# Changing an antibody Fv against a MafI family immunity protein

The surface covered by this antibody Fv was formed by two helical stretches of the target and the short loop between them. The target was a MafI family immunity protein from Gammaproteobacteria, or possibly one domain of it. All structures and binding effects described here were computed, and however plausible, none was measured.

Target sequence: MGNDLAAIEGSLTLLLSLLSSALSWSEAQEVRDFVDVGEYGLALETLVDIVTEEEKSISAEALRLIIELADSMRC

Starting Fv: VH: EVQLLESGGGLVQPGGSLRLSCAASGFTFSEYDMNWVRQAPGKGLEWVSSIEEDGDTTYYADSVKGRFTISRDNSKNTLYLQMNSLRAEDTAVYYCAGGYWGRGMDVWGQGTTVTVSS VL: DIQMTQSPSSLSASVGDRVTITCRSSQRVLIFLNWYQQKPGKAPKLLIFVADTLQSGVPSRFRGSGSETDFTLTISGLQPEDSATYYCQQDYQMPLTFGGGTKVEIK

Computed backbone of the complex, before any changes:
Amino acid sequence: MGNDLAAIEGSLTLLLSLLSSALSWSEAQEVRDFVDVGEYGLALETLVDIVTEEEKSISAEALRLIIELADSMRC
Amino acid sequence: EVQLLESGGGLVQPGGSLRLSCAASGFTFSEYDMNWVRQAPGKGLEWVSSIEEDGDTTYYADSVKGRFTISRDNSKNTLYLQMNSLRAEDTAVYYCAGGYWGRGMDVWGQGTTVTVSS
Amino acid sequence: DIQMTQSPSSLSASVGDRVTITCRSSQRVLIFLNWYQQKPGKAPKLLIFVADTLQSGVPSRFRGSGSETDFTLTISGLQPEDSATYYCQQDYQMPLTFGGGTKVEIK
Repeated sequence: MGNDLAAIEGSLTLLLSLLSSALSWSEAQEVRDFVDVGEYGLALETLVDIVTEEEKSISAEALRLIIELADSMRC
Repeated sequence: EVQLLESGGGLVQPGGSLRLSCAASGFTFSEYDMNWVRQAPGKGLEWVSSIEEDGDTTYYADSVKGRFTISRDNSKNTLYLQMNSLRAEDTAVYYCAGGYWGRGMDVWGQGTTVTVSS
Repeated sequence: DIQMTQSPSSLSASVGDRVTITCRSSQRVLIFLNWYQQKPGKAPKLLIFVADTLQSGVPSRFRGSGSETDFTLTISGLQPEDSATYYCQQDYQMPLTFGGGTKVEIK
């Protein structure tokens, strides 16, 4: 349980860094606020919504990480 | 060539006002978050204010909130800092700096000096 | 506010030495920690962002490491041009905050 949550937080943190050019500071802060209170599902949903709504291209690494995070949080 | 060039510094009495400008060239100014960072003589760096790329969201250090106003004009590639009710503690070199969030401030001007003295 | 504490405040080392500068934040900043170099009379220059990623054009002798609250800048094989003051800075939470700086001098 704790290890799973720490890994999810680490992956969300890496994902945020990969998306620095796609997010504004306030958008990134909204995601980080969810991370700070342990709402990792909301953090990911918010991030995906922003990237999708703005139609920004993302790297293959970022896309793979989104998919892995989504799978991790469904279990 | 990527450049930021500050202007508008000078000597002003306490309670006075100054407006700093920062002219940008050589990069897409409208994509960058912009910042003012100051450095008092012999001291470290202090963040003053930030403005997001579209100009809609601004942030201020508590020490300047209510007295300073950051703004930008993306059509002129220019960042501004309106400084009112200046105090001696505002004496510093003021740098404009910018970048994408999370990637640090990768572009800096050379600074403009503000001296607040009786 | 997140306070950033750098250590040491100054150091003196020889060309070729390995030097290590530490930065500790009062709260978690995850990996959102940057390092800057400032030479006298010049603007700061970004060296490292997101804790460990070198900015373009920065020599590979600079290395950043750490996460959460404890961060390190290492210079392996110190050169004369590395004489400068180094600052850490968090951009995890407003207000953005810098460390107090570490002055590196060459013997």

Numbering is sequential along each chain and follows no antibody scheme. Binder residues carry the prefix VH or VL, and residues without a prefix belong to the target.

At the start, VH Trp101 lay against Leu16, Ser20, Leu23, Ser24, Trp25 and Ala28. VH Tyr59 and VL Met94 also packed on Trp25, and VH Glu52 hydrogen bonded to Ser26. CDR-L1 covered Thr13, with VL Arg28 forming salt bridges to Glu9 and Asp36. Each step changed one residue of the template, meaning the best design so far, and was judged against it.

## Step 1. VL Y92P

With VL Y92P in CDR-L3, predicted binding was about the same. The tyrosine had packed on Arg32 and hydrogen bonded to it through its own backbone, as well as bonding to Asp36. Proline lost those bonds but packed on Trp25, Ala28 and Arg32. Elsewhere, VH Glu52 lost its bonds to Ser26, while VH Asp33 and VH Ser50 met Trp25. New packing may have offset the lost polar contacts. The template was unchanged.

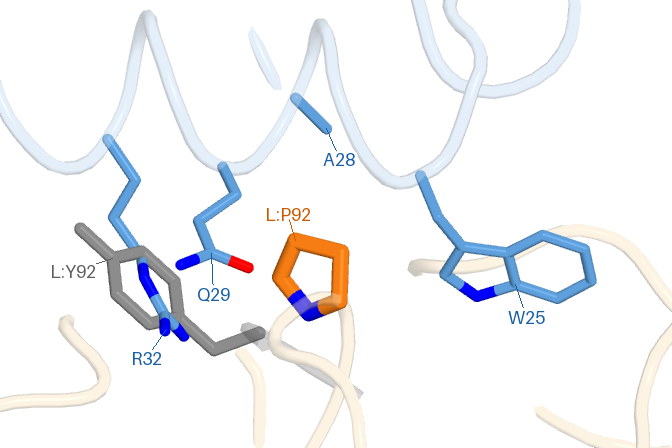
VL Y92P with target Trp25, Ala28, Gln29 and Arg32, the old binder laid onto the new pose, showing the old side chain in gray, the new in orange and target residues in blue. These views use one predicted model apiece and draw its polar contacts as dashes; some don't hold up in repeat predictions, and the text doesn't count them.

## Step 2. VH D33Q

The VH D33Q variant, altered in CDR-H1, was predicted to bind more tightly. Both side chains only grazed Trp25, so the contacts did not explain the gain. One possibility is that a neutral amide was easier than a carboxylate to shield from water beside the indole ring. This design became the template.

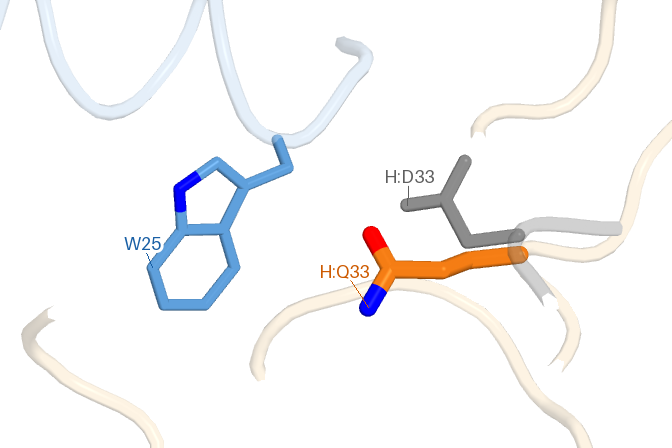
VH D33Q beside target Trp25.

## Step 3. VL F32H

VL F32H, in CDR-L1, was expected to hurt badly. The phenylalanine had packed on Thr13 and Arg32, whereas the histidine variant could not be placed on the target with confidence. A smaller, more polar ring may have been a poor fit between these two residues, but without a reliable structure that remained conjecture. The phenylalanine stayed.

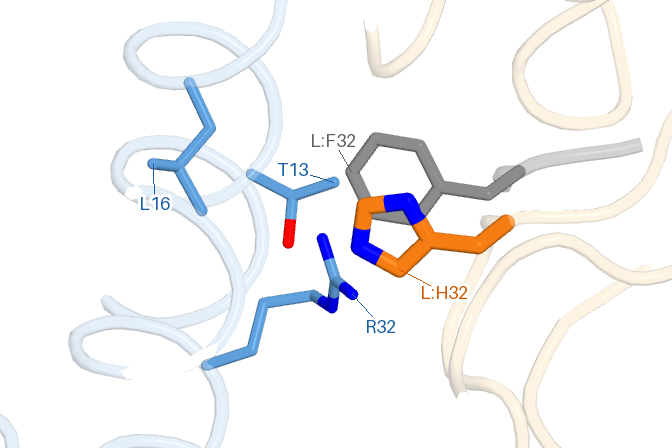
VL F32H with target Thr13, Leu16 and Arg32.

## Step 4. VH Y100W

Enlarging a CDR-H3 ring with VH Y100W gave a design predicted to bind more weakly. Tyrosine had rested on Ser20 and Ser21, while tryptophan kept only Ser21. The bulkier indole perhaps could not settle against both small side chains. The change was dropped.

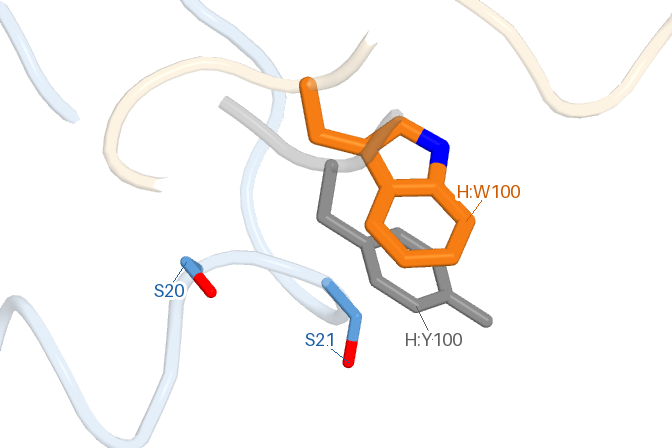
VH Y100W with target Ser20 and Ser21.

## Step 5. VH E52D

After VH E52D in CDR-H2, the Fv was predicted to bind far more weakly. Glutamate had packed on Trp25 and hydrogen bonded to the backbone and side chain of Ser26. The aspartate variant yielded no dependable model of the complex. Aspartate has the same charge but one less methylene, so insufficient reach was a plausible cause. The template kept its glutamate.

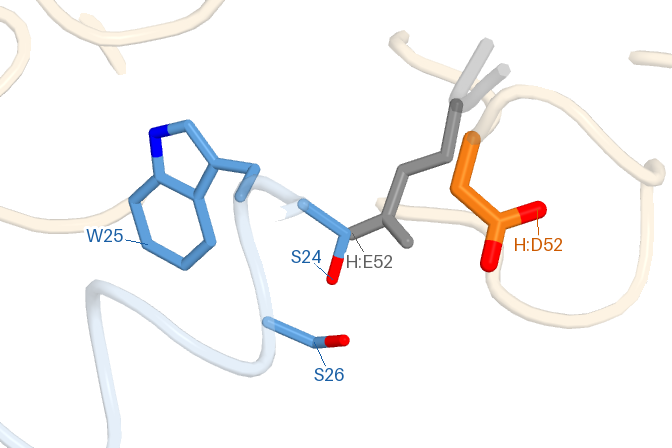
VH E52D with target Ser24, Trp25 and Ser26.

## Step 6. VL Q93R

The CDR-L3 change VL Q93R was expected to help greatly. Glutamine had only brushed Trp25 and Gln29, but arginine formed salt bridges with Asp33 and Asp36. These acids lie about a helical turn apart, well spaced for a long side chain ending in a broad, positively charged group. That pairing probably drove the gain.

Neighbouring contacts shifted too. VL Arg28 gave up its bridge to Asp36, VL Tyr92 gained packing on that residue, and VL Phe32 exchanged Arg32 for Ser17. The design, now carrying VH D33Q and VL Q93R, became the template.

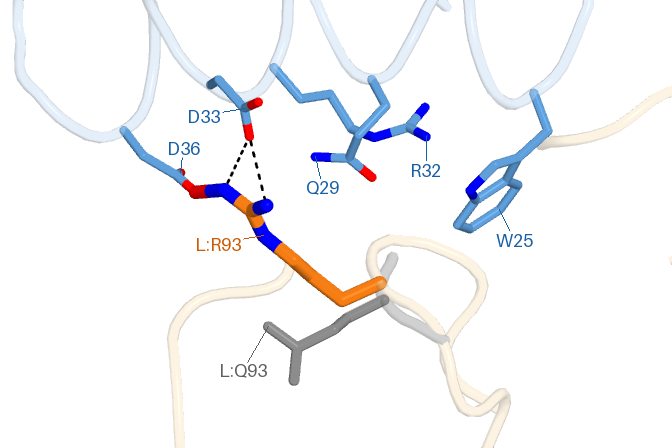
VL Q93R with target Trp25, Gln29, Arg32, Asp33 and Asp36.

## Step 7. VH E53Q

Removing a charge from CDR-H2 with VH E53Q was expected to hurt. Glutamate had made glancing contact with Leu23 and Ser24, and glutamine held no lasting contact. VH Arg103 also stopped packing on Ser20. These small differences offered no firm explanation, and the change was set aside.

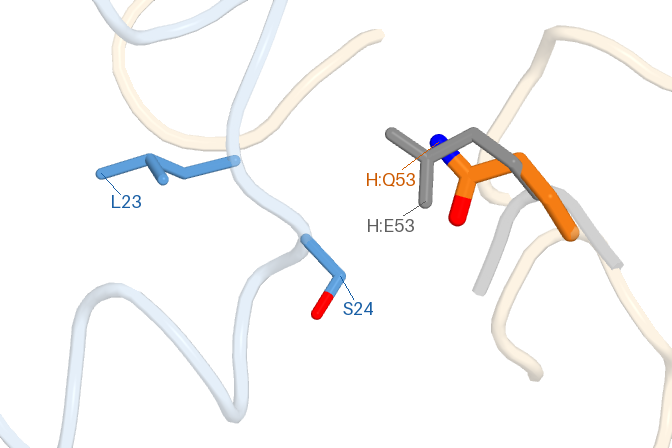
VH E53Q with target Leu23 and Ser24.

## Step 8. VH E52D

VH E52D, repeated on the newer template, was again predicted to bind much more weakly. This time the complex could be modelled. Aspartate merely skimmed Ser24, Trp25 and Ser26, without the glutamate's packing on Trp25 or its hydrogen bonds to Ser26. This supported the inference that the right charge was of little use on too short a side chain. The template stood.

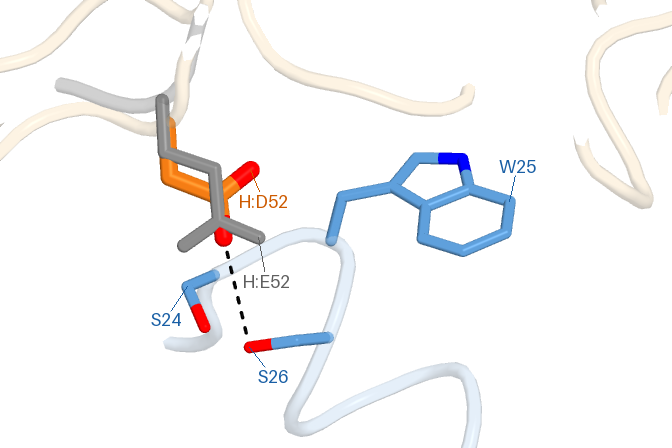
The repeated VH E52D change with target Ser24, Trp25 and Ser26.

## Step 9. VH G102Q

The Fv carrying VH G102Q in CDR-H3 was predicted to bind more weakly. Glycine had made no stable contact, while glutamine hydrogen bonded to the backbone of Leu16 and Leu19 and packed on Ser17 and Ser20. However, neighbouring VH Trp101 lost its packing on Leu16 and Ser20 and its bond to the Ser20 backbone. The added side chain seemed to displace interactions worth more than its own. Glycine was retained.

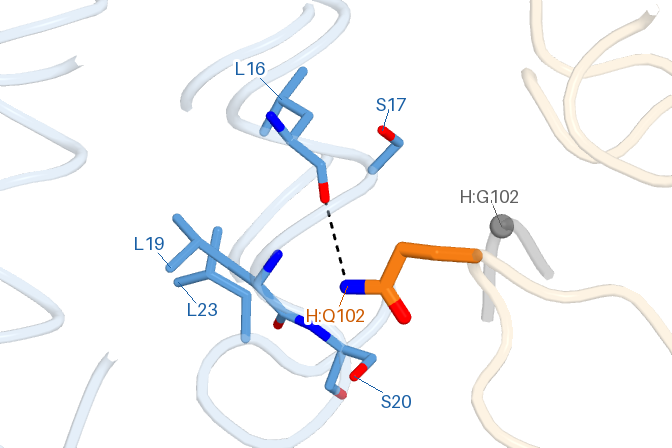
VH G102Q with target Leu16, Ser17, Leu19, Ser20 and Leu23.

## Step 10. VL I31T

VL I31T, in CDR-L1, made no appreciable difference to predicted binding. Threonine packed on Thr13 as isoleucine had, and VL Phe32 gained contact with Leu16. Both residues branch at the beta carbon, which may have let the smaller, more polar one serve equally well. The template was left as it was.

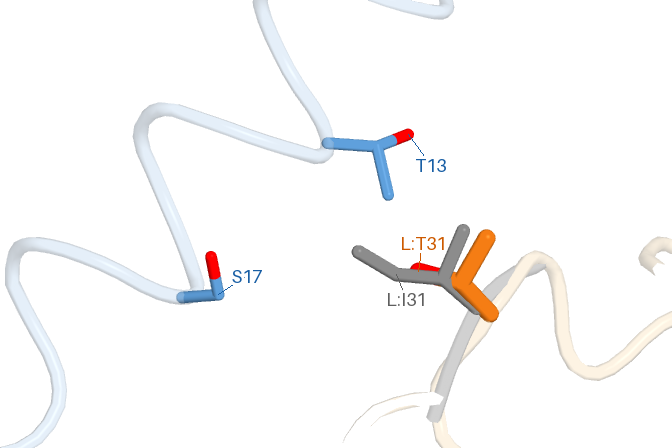
VL I31T with target Thr13 and Ser17.

## Step 11. VL D91N

Predicted binding held level after VL D91N in CDR-L3. Acid and amide alike lay just at the fringe of Trp25. Elsewhere, VH Glu52 gained a hydrogen bond to Ser24 and the VH Gly102 backbone gained one to Ser20, while VH Trp101 lost its bond to Ser20 and VH Arg103 its packing there. The charge at this position appeared dispensable, but the change was not adopted.

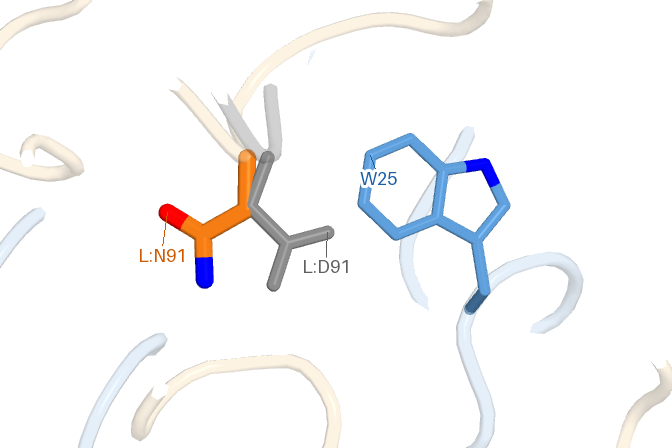
VL D91N beside target Trp25.

## Step 12. VH G104N

Weaker binding was predicted for VH G104N in CDR-H3. Neither residue made steady contact with the target. Yet VH Trp101 gained Ser21 while losing its hold on Leu16 and Ser20, the same losses as in step 9. Glycine permits backbone angles that most residues disfavor, so it may have helped the loop position the tryptophan. The change was discarded.

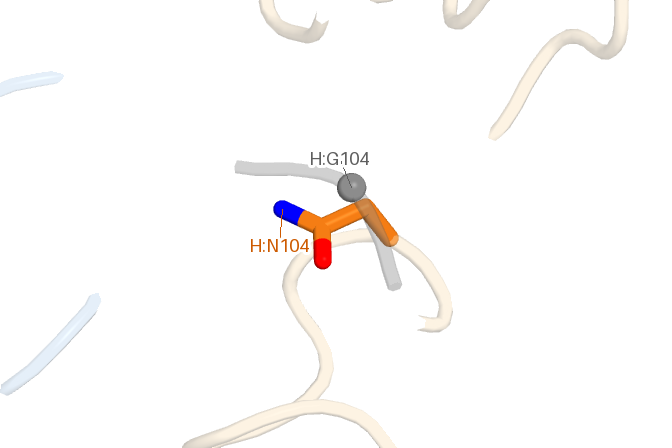
VH G104N, with no target residue near enough to be drawn.

## Step 13. VH D106Y

VH D106Y, near the base of CDR-H3, was expected to hurt. Neither aspartate nor tyrosine engaged the target. VH Trp101 gained packing on Leu23 and VH Arg103 lost it on Ser20, which did little to explain the result. An indirect effect on loop shape was possible. The aspartate remained.

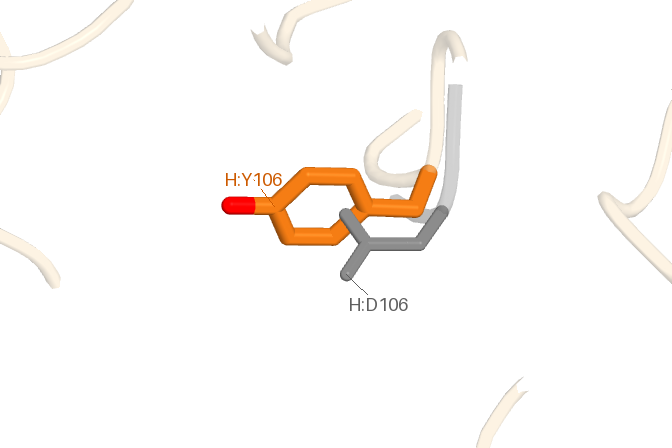
VH D106Y, with no target residue within drawing range.

## Step 14. VL T53N

The CDR-L2 variant VL T53N was predicted to bind about as well as the template, which was kept. The position made no lasting target contact with either residue. VL Phe32 gained Leu16, and VH Arg103 again lost its packing on Ser20. As that loss also accompanied the neutral step 11, it was an unconvincing explanation for the weaker predictions in steps 7 and 13.

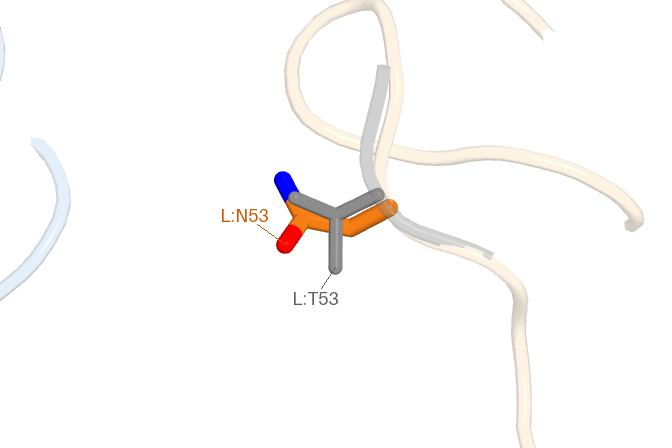
VL T53N, with no target residue close enough to appear.

## Step 15. VL R28I

With VL R28I in CDR-L1, the design was predicted to bind more weakly. Arginine had formed a salt bridge with Glu9, whereas isoleucine found no steady partner. VL Leu30 gained packing on Glu9, but a nonpolar contact probably could not replace the charge pair, especially with the acidic framework residue VL Glu68 nearby. The arginine was kept.

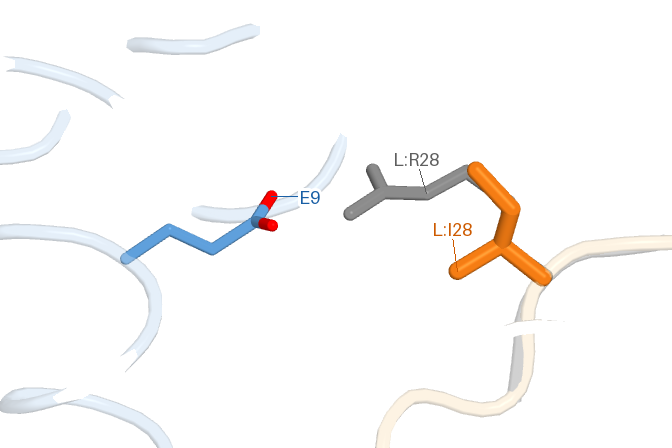
VL R28I beside target Glu9.

## Step 16. VH E52V

VH E52V was expected to hurt. Valine made only faint contact with Ser24, Trp25 and Ser26, and its side chain could not replace the glutamate's hydrogen bonds. VH Glu53 gained packing on Ser24 and VH Thr57 on Ser26, which may partly explain why the predicted penalty was smaller than with aspartate. Both replacements pointed to a need for length and a polar tip together. The template did not change.

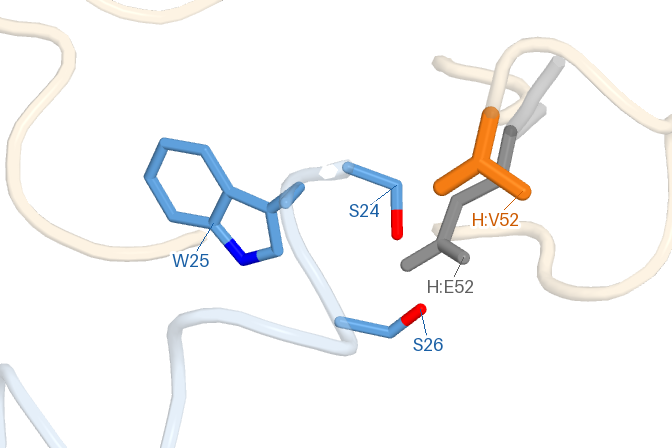
VH E52V with target Ser24, Trp25 and Ser26.

## Step 17. VH Y59I

Much weaker binding was predicted after VH Y59I in CDR-H2. Isoleucine still packed on Trp25, as tyrosine had, and VH Trp101 even gained contact with Arg32, so the contacts alone did not account for the drop. A flat aromatic ring may have complemented the indole far better than a branched aliphatic group. The tyrosine stayed.

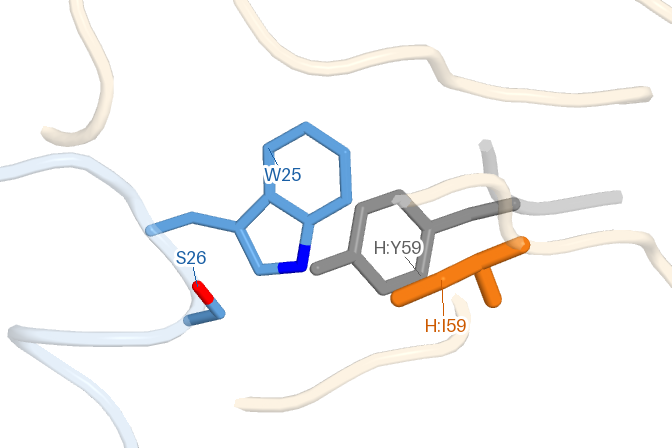
VH Y59I with target Trp25 and Ser26.

## Step 18. VH Y100D

VH Y100D left predicted binding essentially unchanged. Aspartate packed on both Ser20 and Ser21, just as tyrosine had. Together with step 4, this suggested that fitting against both serines mattered more here than having an aromatic ring. The template was retained.

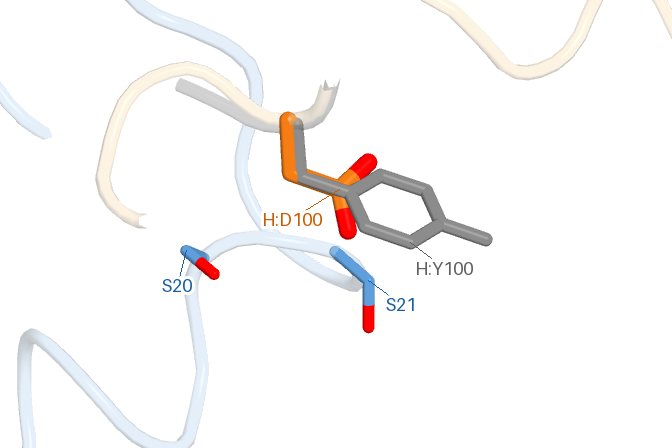
VH Y100D with target Ser20 and Ser21.

## The final design

The best design was that of step 6, carrying VH D33Q and VL Q93R. It was predicted to bind far more tightly than the starting Fv, although confidence in its modelled interface was only moderate.

Final Fv: VH: EVQLLESGGGLVQPGGSLRLSCAASGFTFSEYQMNWVRQAPGKGLEWVSSIEEDGDTTYYADSVKGRFTISRDNSKNTLYLQMNSLRAEDTAVYYCAGGYWGRGMDVWGQGTTVTVSS VL: DIQMTQSPSSLSASVGDRVTITCRSSQRVLIFLNWYQQKPGKAPKLLIFVADTLQSGVPSRFRGSGSETDFTLTISGLQPEDSATYYCQQDYRMPLTFGGGTKVEIK

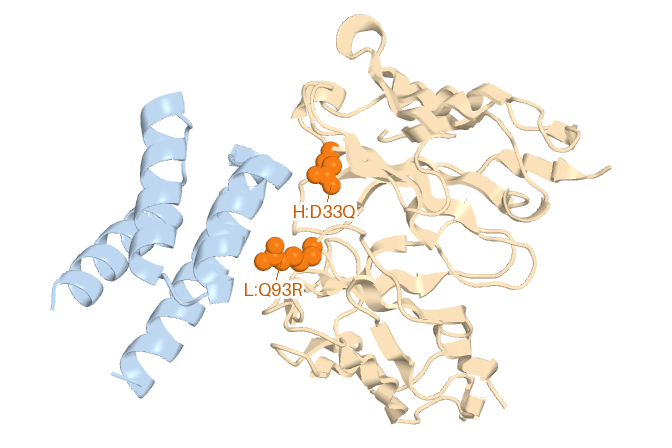
The whole final complex, with the target in pale blue, the binder in pale orange and the side chains that differ from the start as orange spheres.

## What the predictions favored against this target

The predictions favored positive charge opposite the acidic ends of the site, with VL Arg93 against Asp33 and Asp36 and VL Arg28 against Glu9. Around Trp25 and Ser26, they favored an aromatic ring at VH 59, the reach and hydrogen bonding of glutamate at VH 52, and glutamine over aspartate at VH 33. Near Thr13, phenylalanine was strongly preferred to histidine at VL 32.

VH Trp101 occupied the centre of the modelled interface. It was never changed itself, but the predictions favored keeping the nearby glycines at VH 102 and 104, apparently to preserve its seat on Leu16 and Ser20. They also favored keeping the acids at VH 53 and 106, for less evident reasons.

The changes tried at VL 31, 53, 91 and 92 were tolerated, as was aspartate at VH 100. Those to avoid, on these predictions, were a shorter side chain at VH 52, an aliphatic one at VH 59, more bulk at VH 100, loss of the charge facing Glu9, and new CDR-H3 contacts made at the expense of VH Trp101.